# Fitting a minibinder to a strand edge and its neighboring helix

An exposed β-strand edge poses a double chemical problem. Its backbone needs precisely aligned hydrogen-bond partners, while the side chains around it mix oily surfaces with charges that are costly to strip of water. The target here, a putative ATP-binding protein from Microbacteriaceae, presents such an edge beside a helix.

Target sequence, possibly one domain of the protein: MEIRIGIEHSAREITFESNQSAAEIETLLTDAFKSGVARFVDDRERVFLVNAEKITFLEIGEETQRRIGFVA

Starting minibinder, 87 residues: NDDEDPNVIEILNVGDARFVLEGEILSVEIKSPRVKERTKEIVKEQGVMALFMPAPGGYYLILIFSKSRRMLRLVRDLVIEAVRELQ

Here is the predicted structure of the unmutated complex.
Amino acid sequence: MEIRIGIEHSAREITFESNQSAAEIETLLTDAFKSGVARFVDDRERVFLVNAEKITFLEIGEETQRRIGFVA
Amino acid sequence: NDDEDPNVIEILNVGDARFVLEGEILSVEIKSPRVKERTKEIVKEQGVMALFMPAPGGYYLILIFSKSRRMLRLVRDLVIEAVRELQ
Repeated sequence: MEIRIGIEHSAREITFESNQSAAEIETLLTDAFKSGVARFVDDRERVFLVNAEKITFLEIGEETQRRIGFVA
Repeated sequence: NDDEDPNVIEILNVGDARFVLEGEILSVEIKSPRVKERTKEIVKEQGVMALFMPAPGGYYLILIFSKSRRMLRLVRDLVIEAVRELQ
């Protein structure tokens, strides 16, 4: 599942792949909203800590299948 | 039914969009990708945190977080204007 994060005062987005479900991501952000720190884990088990005050949005992309039109 | 009571749930439908304000979260269901992209600009300008998710039926579900219900109402009103303008 592709994750895109918008950062305050930046036009660039942070992107990574996650094995977490949408529900797990929702819980993660709800907790980060309260605690001030968002802890993300990508599909290679790398840990990212982000100051929640700097996050403007997190977008869950659809399962990427840009090859479906050529492969399936 | 006090405007400041955090247990009060505010529900509003505008076109295909549905807005639910409950506690510290404004939930928005919309169908238009253009409104979704405008909403990213809105939350960035207002400095609030939002989660954007695909939802069944080709909708987008957007959760917007703030400890200020006034801020959530402001964001809701801005997104409503986007819905009316962009459909």

All structures and binding effects described here are computed estimates, untested by experiment.

In the starting model, binder Ala50 and Ile/Phe-sized pocket neighbor Leu51 lie on strand 4, which pairs with the backbone of target Thr56, Leu58 and Ile60. The binder's helix 1 faces target Phe57 and Glu59, and its strand 5 faces the target helix. Each trial is compared with the baseline, the best design so far. Residues belong to the binder unless marked as the target's.

## Trial 1: F52N/F65I

Phe52, on strand 4, rests against target Phe57 and Glu59 and forms backbone hydrogen bonds with target Leu58 and Ile60. Phe65, on strand 5, covers target Thr30 and Phe33.

The pair is predicted to impair binding severely and is dropped. The model cannot place this binder reliably, so its contacts are unknown. Replacing two rings with smaller side chains may remove too much nonpolar surface.

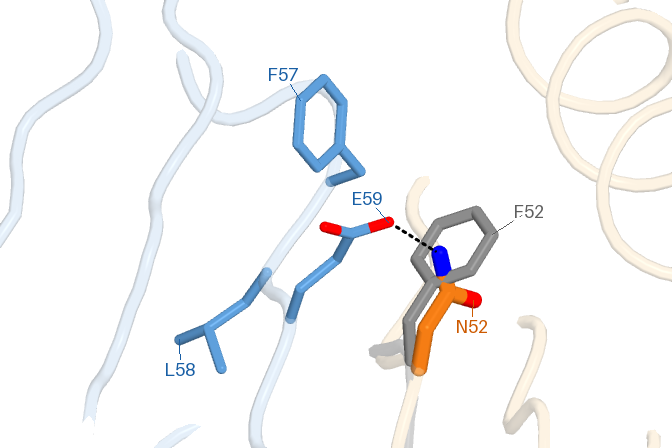
F52N beside target Phe57, Leu58 and Glu59, with the old side chain in gray, the new one in orange and target residues in blue. Dashes in these pictures mark polar contacts in a single prediction; some don't hold up in repeat predictions, and the text doesn't count them.

## Trial 2: L51I/F52Y

Leu51 sits between target Glu26 and Leu29 on the helix and target Leu58 and Ile60 on the strand. Phe52 points the other way, toward target Phe57 and Glu59.

These substitutions are predicted to be damaging, and the starting design remains the baseline. No dependable binding arrangement emerges. Isoleucine's branch near the backbone or tyrosine's added hydroxyl could be responsible.

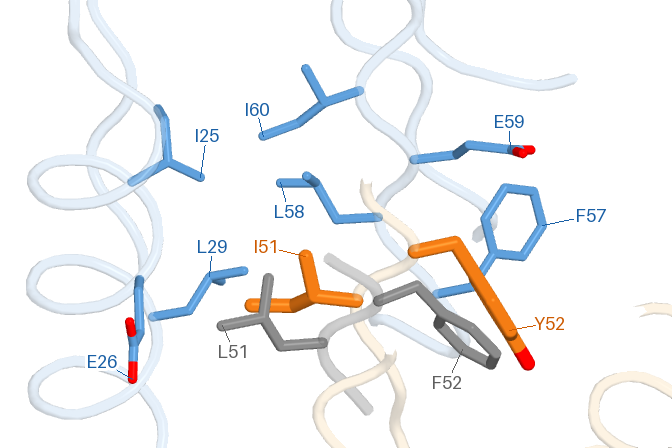
L51I/F52Y among target Ile25, Glu26, Leu29 and Phe57 through Ile60.

## Trial 3: F52I/F65W

Phe52 lies over target Phe57 and Glu59, and Phe65 over target Thr30 and Phe33.

The combination is predicted to improve binding and becomes the baseline. Ile52 preserves the old contacts and backbone pairing, while Trp65 additionally reaches target Leu29. Elsewhere, Lys40 settles against target Glu59 and Ala50 against target Phe57. The larger indole plausibly covers the helix better, though this trial cannot divide the credit.

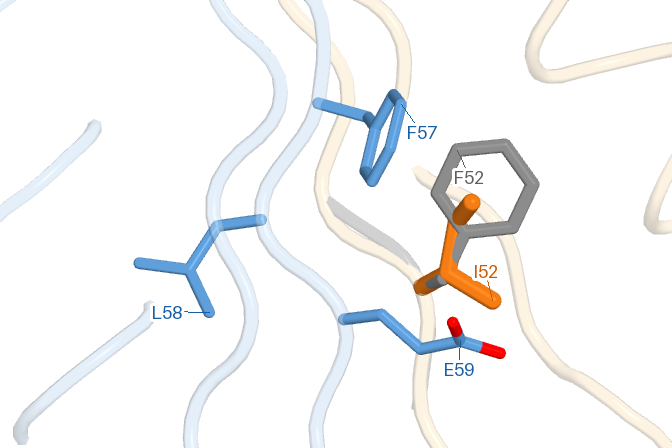
F52I with target Phe57, Leu58 and Glu59.

## Trial 4: E24D/S66N

Both positions are in loops near target Phe33. Glu24 leans on its ring, and Ser66 only grazes it.

The substitutions are predicted to impair binding, so neither is kept. Asp24 and Asn66 touch the ring much as their predecessors do, which leaves the outcome unexplained.

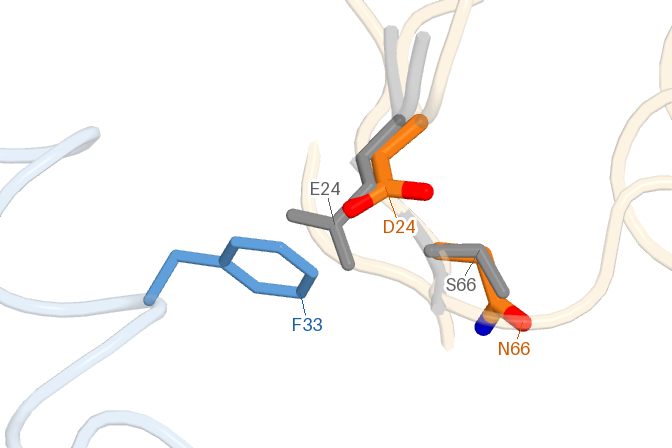
E24D/S66N around target Phe33.

## Trial 5: G15L/E24D

Gly15 is a loop residue with no lasting target contact, while Glu24 meets target Phe33.

This pair is predicted to be damaging, and the baseline stands. Leu15 makes no stable contact, and Asp24 still meets the ring. The contacts offer no reason, although replacing a flexible glycine might strain its loop.

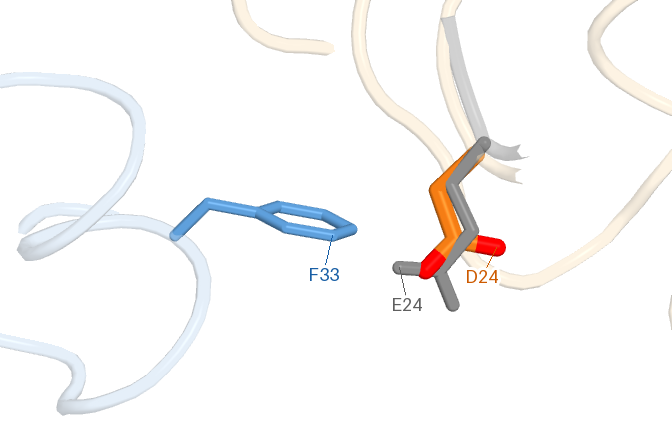
E24D next to target Phe33.

## Trial 6: K40R/K67D

Lys40, on helix 1, lies along target Phe57 and Glu59, forming a salt bridge with the latter near the like charge of target Arg4. Loop residue Lys67 touches target Phe33.

A large impairment of binding is predicted, and the pair is discarded. Arg40 stays by target Phe57 and Arg4 but bridges to target Glu13 instead. Asp67 has no persistent contact, and Ala50 loses target Phe57. Both the redirected salt bridge and the reduced cover on target Phe33 may contribute. Conserving a charge does not guarantee conserving its partner.

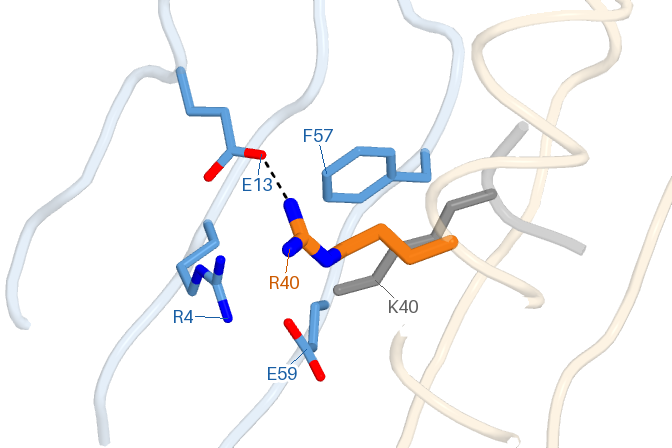
K40R with target Arg4, Glu13, Phe57 and Glu59.

## Trial 7: V48A/P54D

Val48, in the loop before strand 4, brushes target Ile55 and Thr56. At the strand's other end, Pro54 rests on target Ile60 and Glu62.

The change is predicted to be highly damaging and is not kept. Ala48 retains the faint contacts, but Asp54 only skims target Glu62. Glu24, Lys40 and Trp65 also lose their close fit with target Phe33, Glu59 and Thr30, respectively. A carboxylate beside target Glu62 may be repelled, shifting the wider interface.

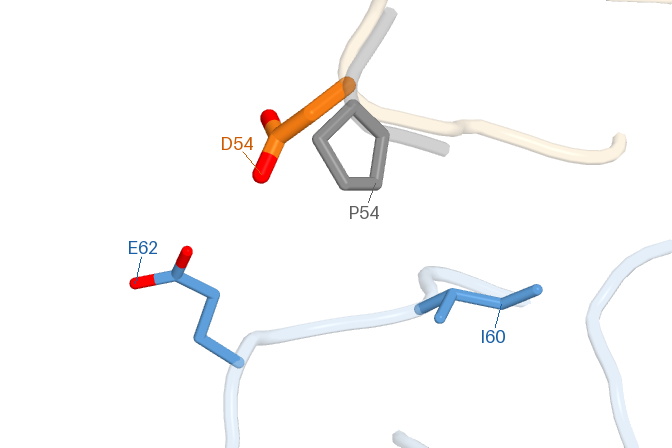
P54D near target Ile60 and Glu62.

## Trial 8: I52N/P54H

Along the paired strand, Ile52 contacts target Phe57 and Glu59, and Pro54 contacts target Ile60 and Glu62.

Binding is predicted to be greatly impaired, leaving the baseline unchanged. Asn52 keeps the backbone pairing and hydrogen-bonds to target Glu59, but leaves target Phe57. His54 makes only glancing contact with target Ile60 and Gly61, and Trp65 loses target Thr30. The new hydrogen bond probably cannot repay the combined loss of nonpolar contact.

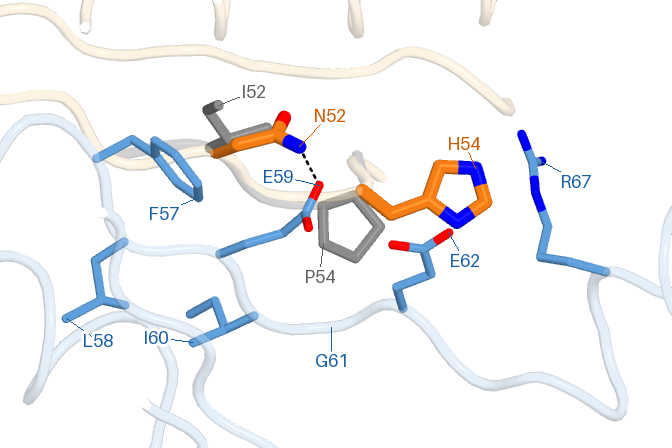
I52N/P54H along target Phe57 through Glu62, with target Arg67 also shown.

## Trial 9: K36I/L51V

Lys36, on helix 1, forms a salt bridge with target Glu59. Leu51 fills the space among target Glu26, Leu29, Leu58 and Ile60.

These substitutions are predicted to be very damaging and are set aside. The modeled complex is too uncertain for contacts to be read. Isoleucine cannot form a salt bridge, and valine may be too short for the pocket, so either could matter.

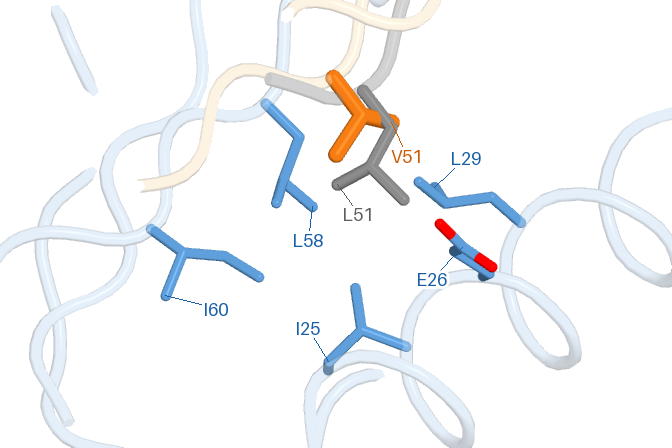
L51V amid target Ile25, Glu26, Leu29, Leu58 and Ile60.

## Trial 10: E24M/M53Y

Glu24 touches target Phe33, and Met53, on strand 4, touches target Ile60.

The pair is predicted to impair binding and is dropped. Met24 finds no consistent partner. Tyr53 keeps the contact with target Ile60, but Pro54 loses its own, suggesting that the rigid ring may displace its neighbor. The loss at position 24 could also contribute.

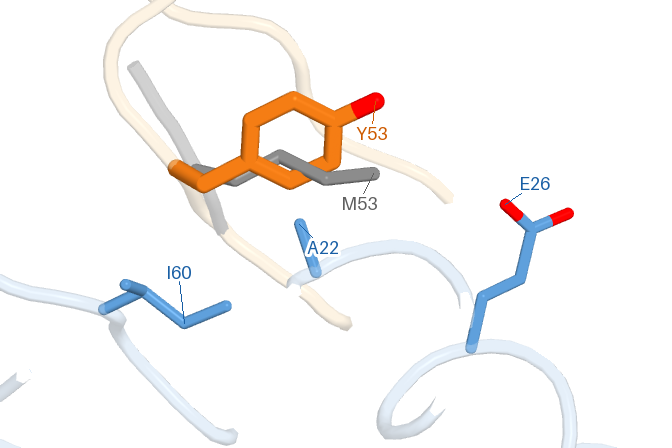
M53Y with target Ala22, Glu26 and Ile60.

## Trial 11: E24V/I52V

Glu24 borders target Phe33, while Ile52 spans target Phe57 and Glu59.

The two valines are predicted to be tolerated, with essentially no change in binding, so the baseline is retained. Val24 still meets target Phe33. Val52 keeps the backbone pairing and target Glu59 but no longer reaches target Phe57. That contact and the charge at position 24 both seem dispensable, unless opposing effects cancel.

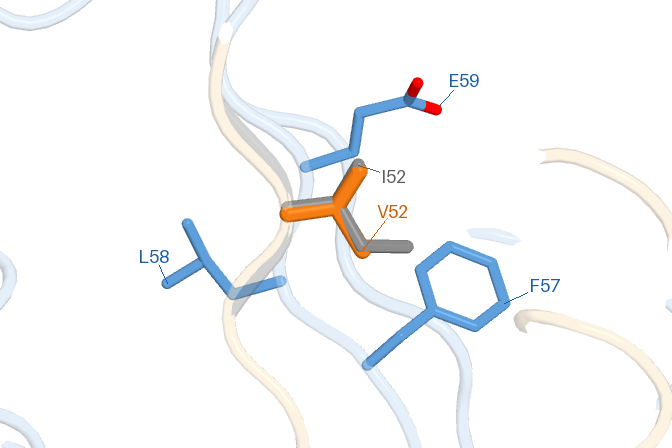
I52V beside target Phe57, Leu58 and Glu59.

## Trial 12: E24D/T39I

Glu24 lies against target Phe33, whereas Thr39, on helix 1, has no sustained target contact.

Together the substitutions are predicted to be advantageous, and both enter the baseline. Asp24 keeps its contact and Ile39 gains none. Lys40 fits less closely against target Glu59 while keeping the salt bridge, and Ala50 loses target Phe57.

These contacts do not explain the gain. Because E24D also appears in two unfavorable pairs, Ile39 is a tempting explanation, perhaps through stabilizing the binder's helix, but neither substitution is tested alone.

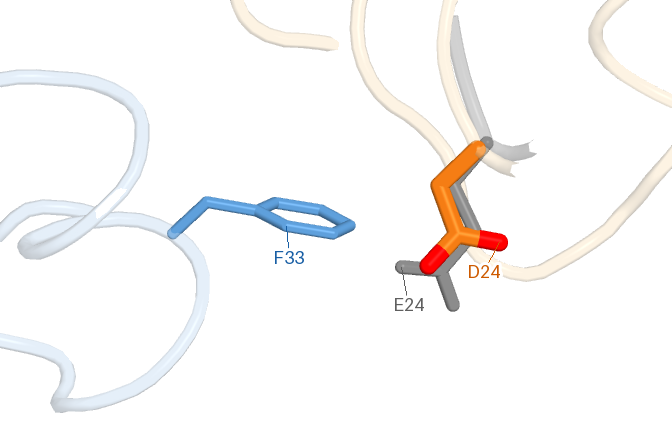
E24D alongside target Phe33.

## Trial 13: K40L/W65Y

Lys40 touches target Phe57 and pairs its charge with target Glu59. Trp65 covers target Leu29, Thr30 and Phe33.

This combination is predicted to impair binding sharply and is rejected. Leu40 keeps target Phe57 but forfeits the salt bridge. Tyr65 retains target Thr30 and Phe33, even hydrogen-bonding to the former, but misses target Leu29. The losses apparently outweigh both that bond and the removal of a like-charge approach between binder Glu37 and target Glu59.

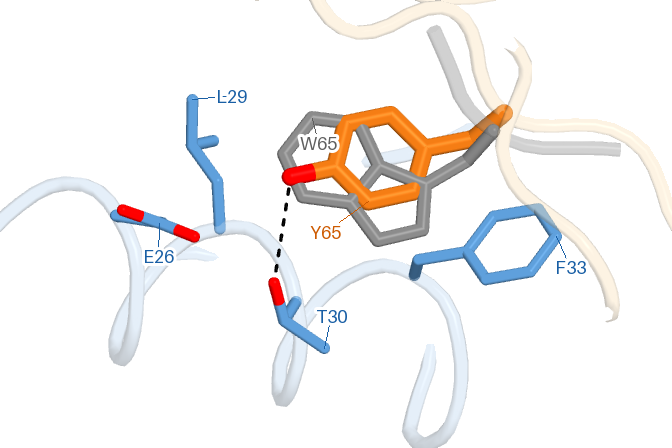
W65Y facing target Glu26, Leu29, Thr30 and Phe33.

## Trial 14: I25T/Q46K

Neither Ile25, on binder strand 3, nor Gln46, on helix 1, consistently touches the target.

The predicted effect on binding is neutral, and the baseline stays. Both new residues remain out of regular contact, which may explain the tolerance. Ala50 regains target Phe57 without evident benefit.

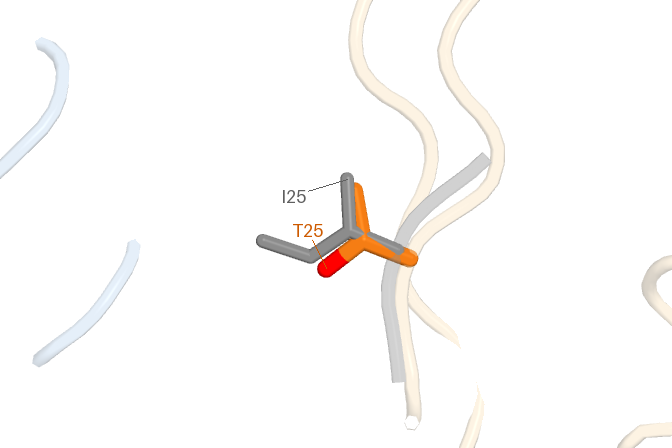
I25T, with no target residue near enough to be drawn.

## Trial 15: P54V/K67W

Pro54 sits against target Ile60 and Glu62, and Lys67 against target Phe33.

The substitutions are predicted to be severely damaging, so neither carries forward. Val54 holds only target Glu62, and Trp67 scarcely reaches target Phe33. A new contact between Val43 and target Phe57 seems insufficient compensation. Proline's ring and lysine's flexible chain may fit their sites in ways that hydrophobicity alone cannot replace.

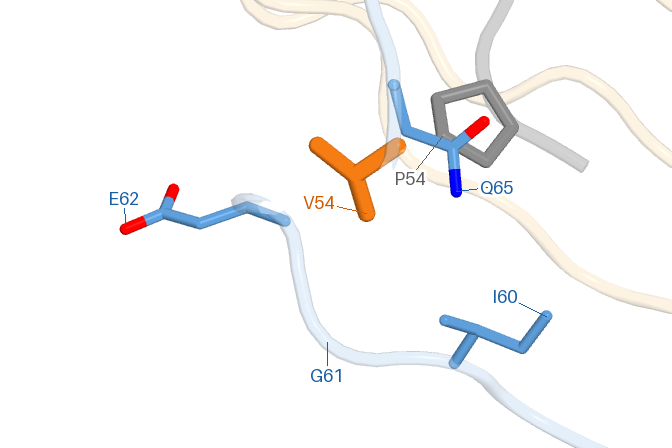
P54V with target Ile60, Gly61, Glu62 and Gln65.

## Trial 16: D3E/W65F

Asp3, in a loop near the N-terminus, has no stable target contact. Trp65 stretches across target Leu29, Thr30 and Phe33.

Binding is predicted to be strongly impaired, and the baseline holds. Glu3 remains uninvolved, while Phe65 touches only target Phe33. Reduced coverage of the helix is the likelier cause, consistent with the other trials at position 65.

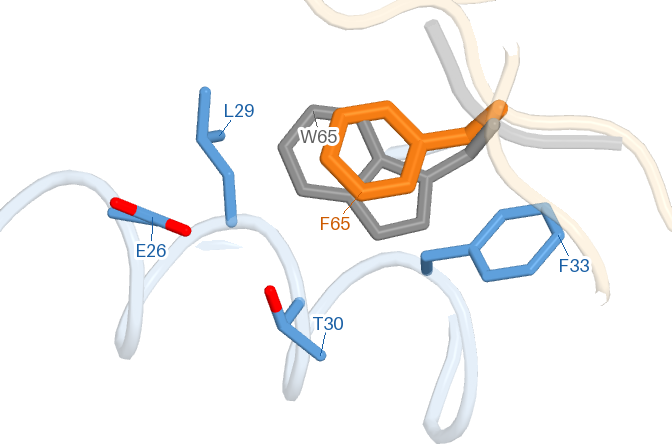
W65F opposite target Glu26, Leu29, Thr30 and Phe33.

## Trial 17: K40L/K44F

Both lysines project from helix 1. Lys40 engages target Phe57 and Glu59, while Lys44 lies on target Thr56 and hydrogen-bonds to the backbone of target Ser10.

The pair is predicted to be highly damaging and is discarded. Leu40 and Phe44 still touch target Phe57 and Thr56, respectively, and Glu37 is no longer close to target Glu59, but the salt bridge and hydrogen bond vanish. Lysine probably suits this surface because it supplies both a nonpolar stem and a charged tip.

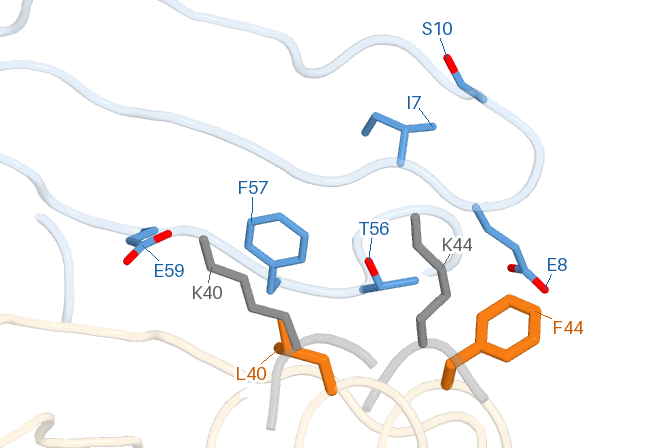
K40L/K44F with target Ile7, Glu8, Ser10, Thr56, Phe57 and Glu59.

## The resulting design

The best design comes from trial 12 and carries E24D/T39I/F52I/F65W. Together these substitutions are predicted to improve binding greatly over the start. The interface is modeled with confidence, and it also shows Leu51 reaching target Ile25 and Tyr60 hydrogen-bonding to target Glu62.

Final sequence: NDDEDPNVIEILNVGDARFVLEGDILSVEIKSPRVKERIKEIVKEQGVMALIMPAPGGYYLILIWSKSRRMLRLVRDLVIEAVRELQ

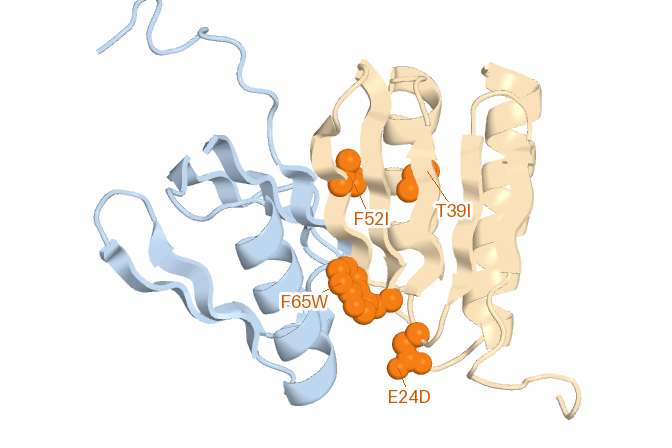
The whole final complex, with the target in pale blue, the binder in pale orange and side chains that differ from the start as orange spheres.

## What this target wants from a binder

The predictions favor a binder strand that pairs with the target edge through the backbone of positions 50 and 52, surrounded by closely fitted nonpolar side chains. Met49 and Leu51 lie between the target's helix and strand, isoleucine suits position 52 with valine apparently tolerated, and Met53 and Pro54 cover target Ile60. Tryptophan is favored at position 65, where it spans target Leu29, Thr30 and Phe33, with Lys67 alongside. On helix 1, the models favor lysines at 36 and 40 for target Glu59, and at 44 for the backbone of target Ser10.

Because substitutions come in pairs, these individual preferences are inferences. The predictions argue against smaller side chains at 65, β-branched residues at 51, asparagine at 52, replacing Pro54, and trading the interface lysines for hydrophobic residues.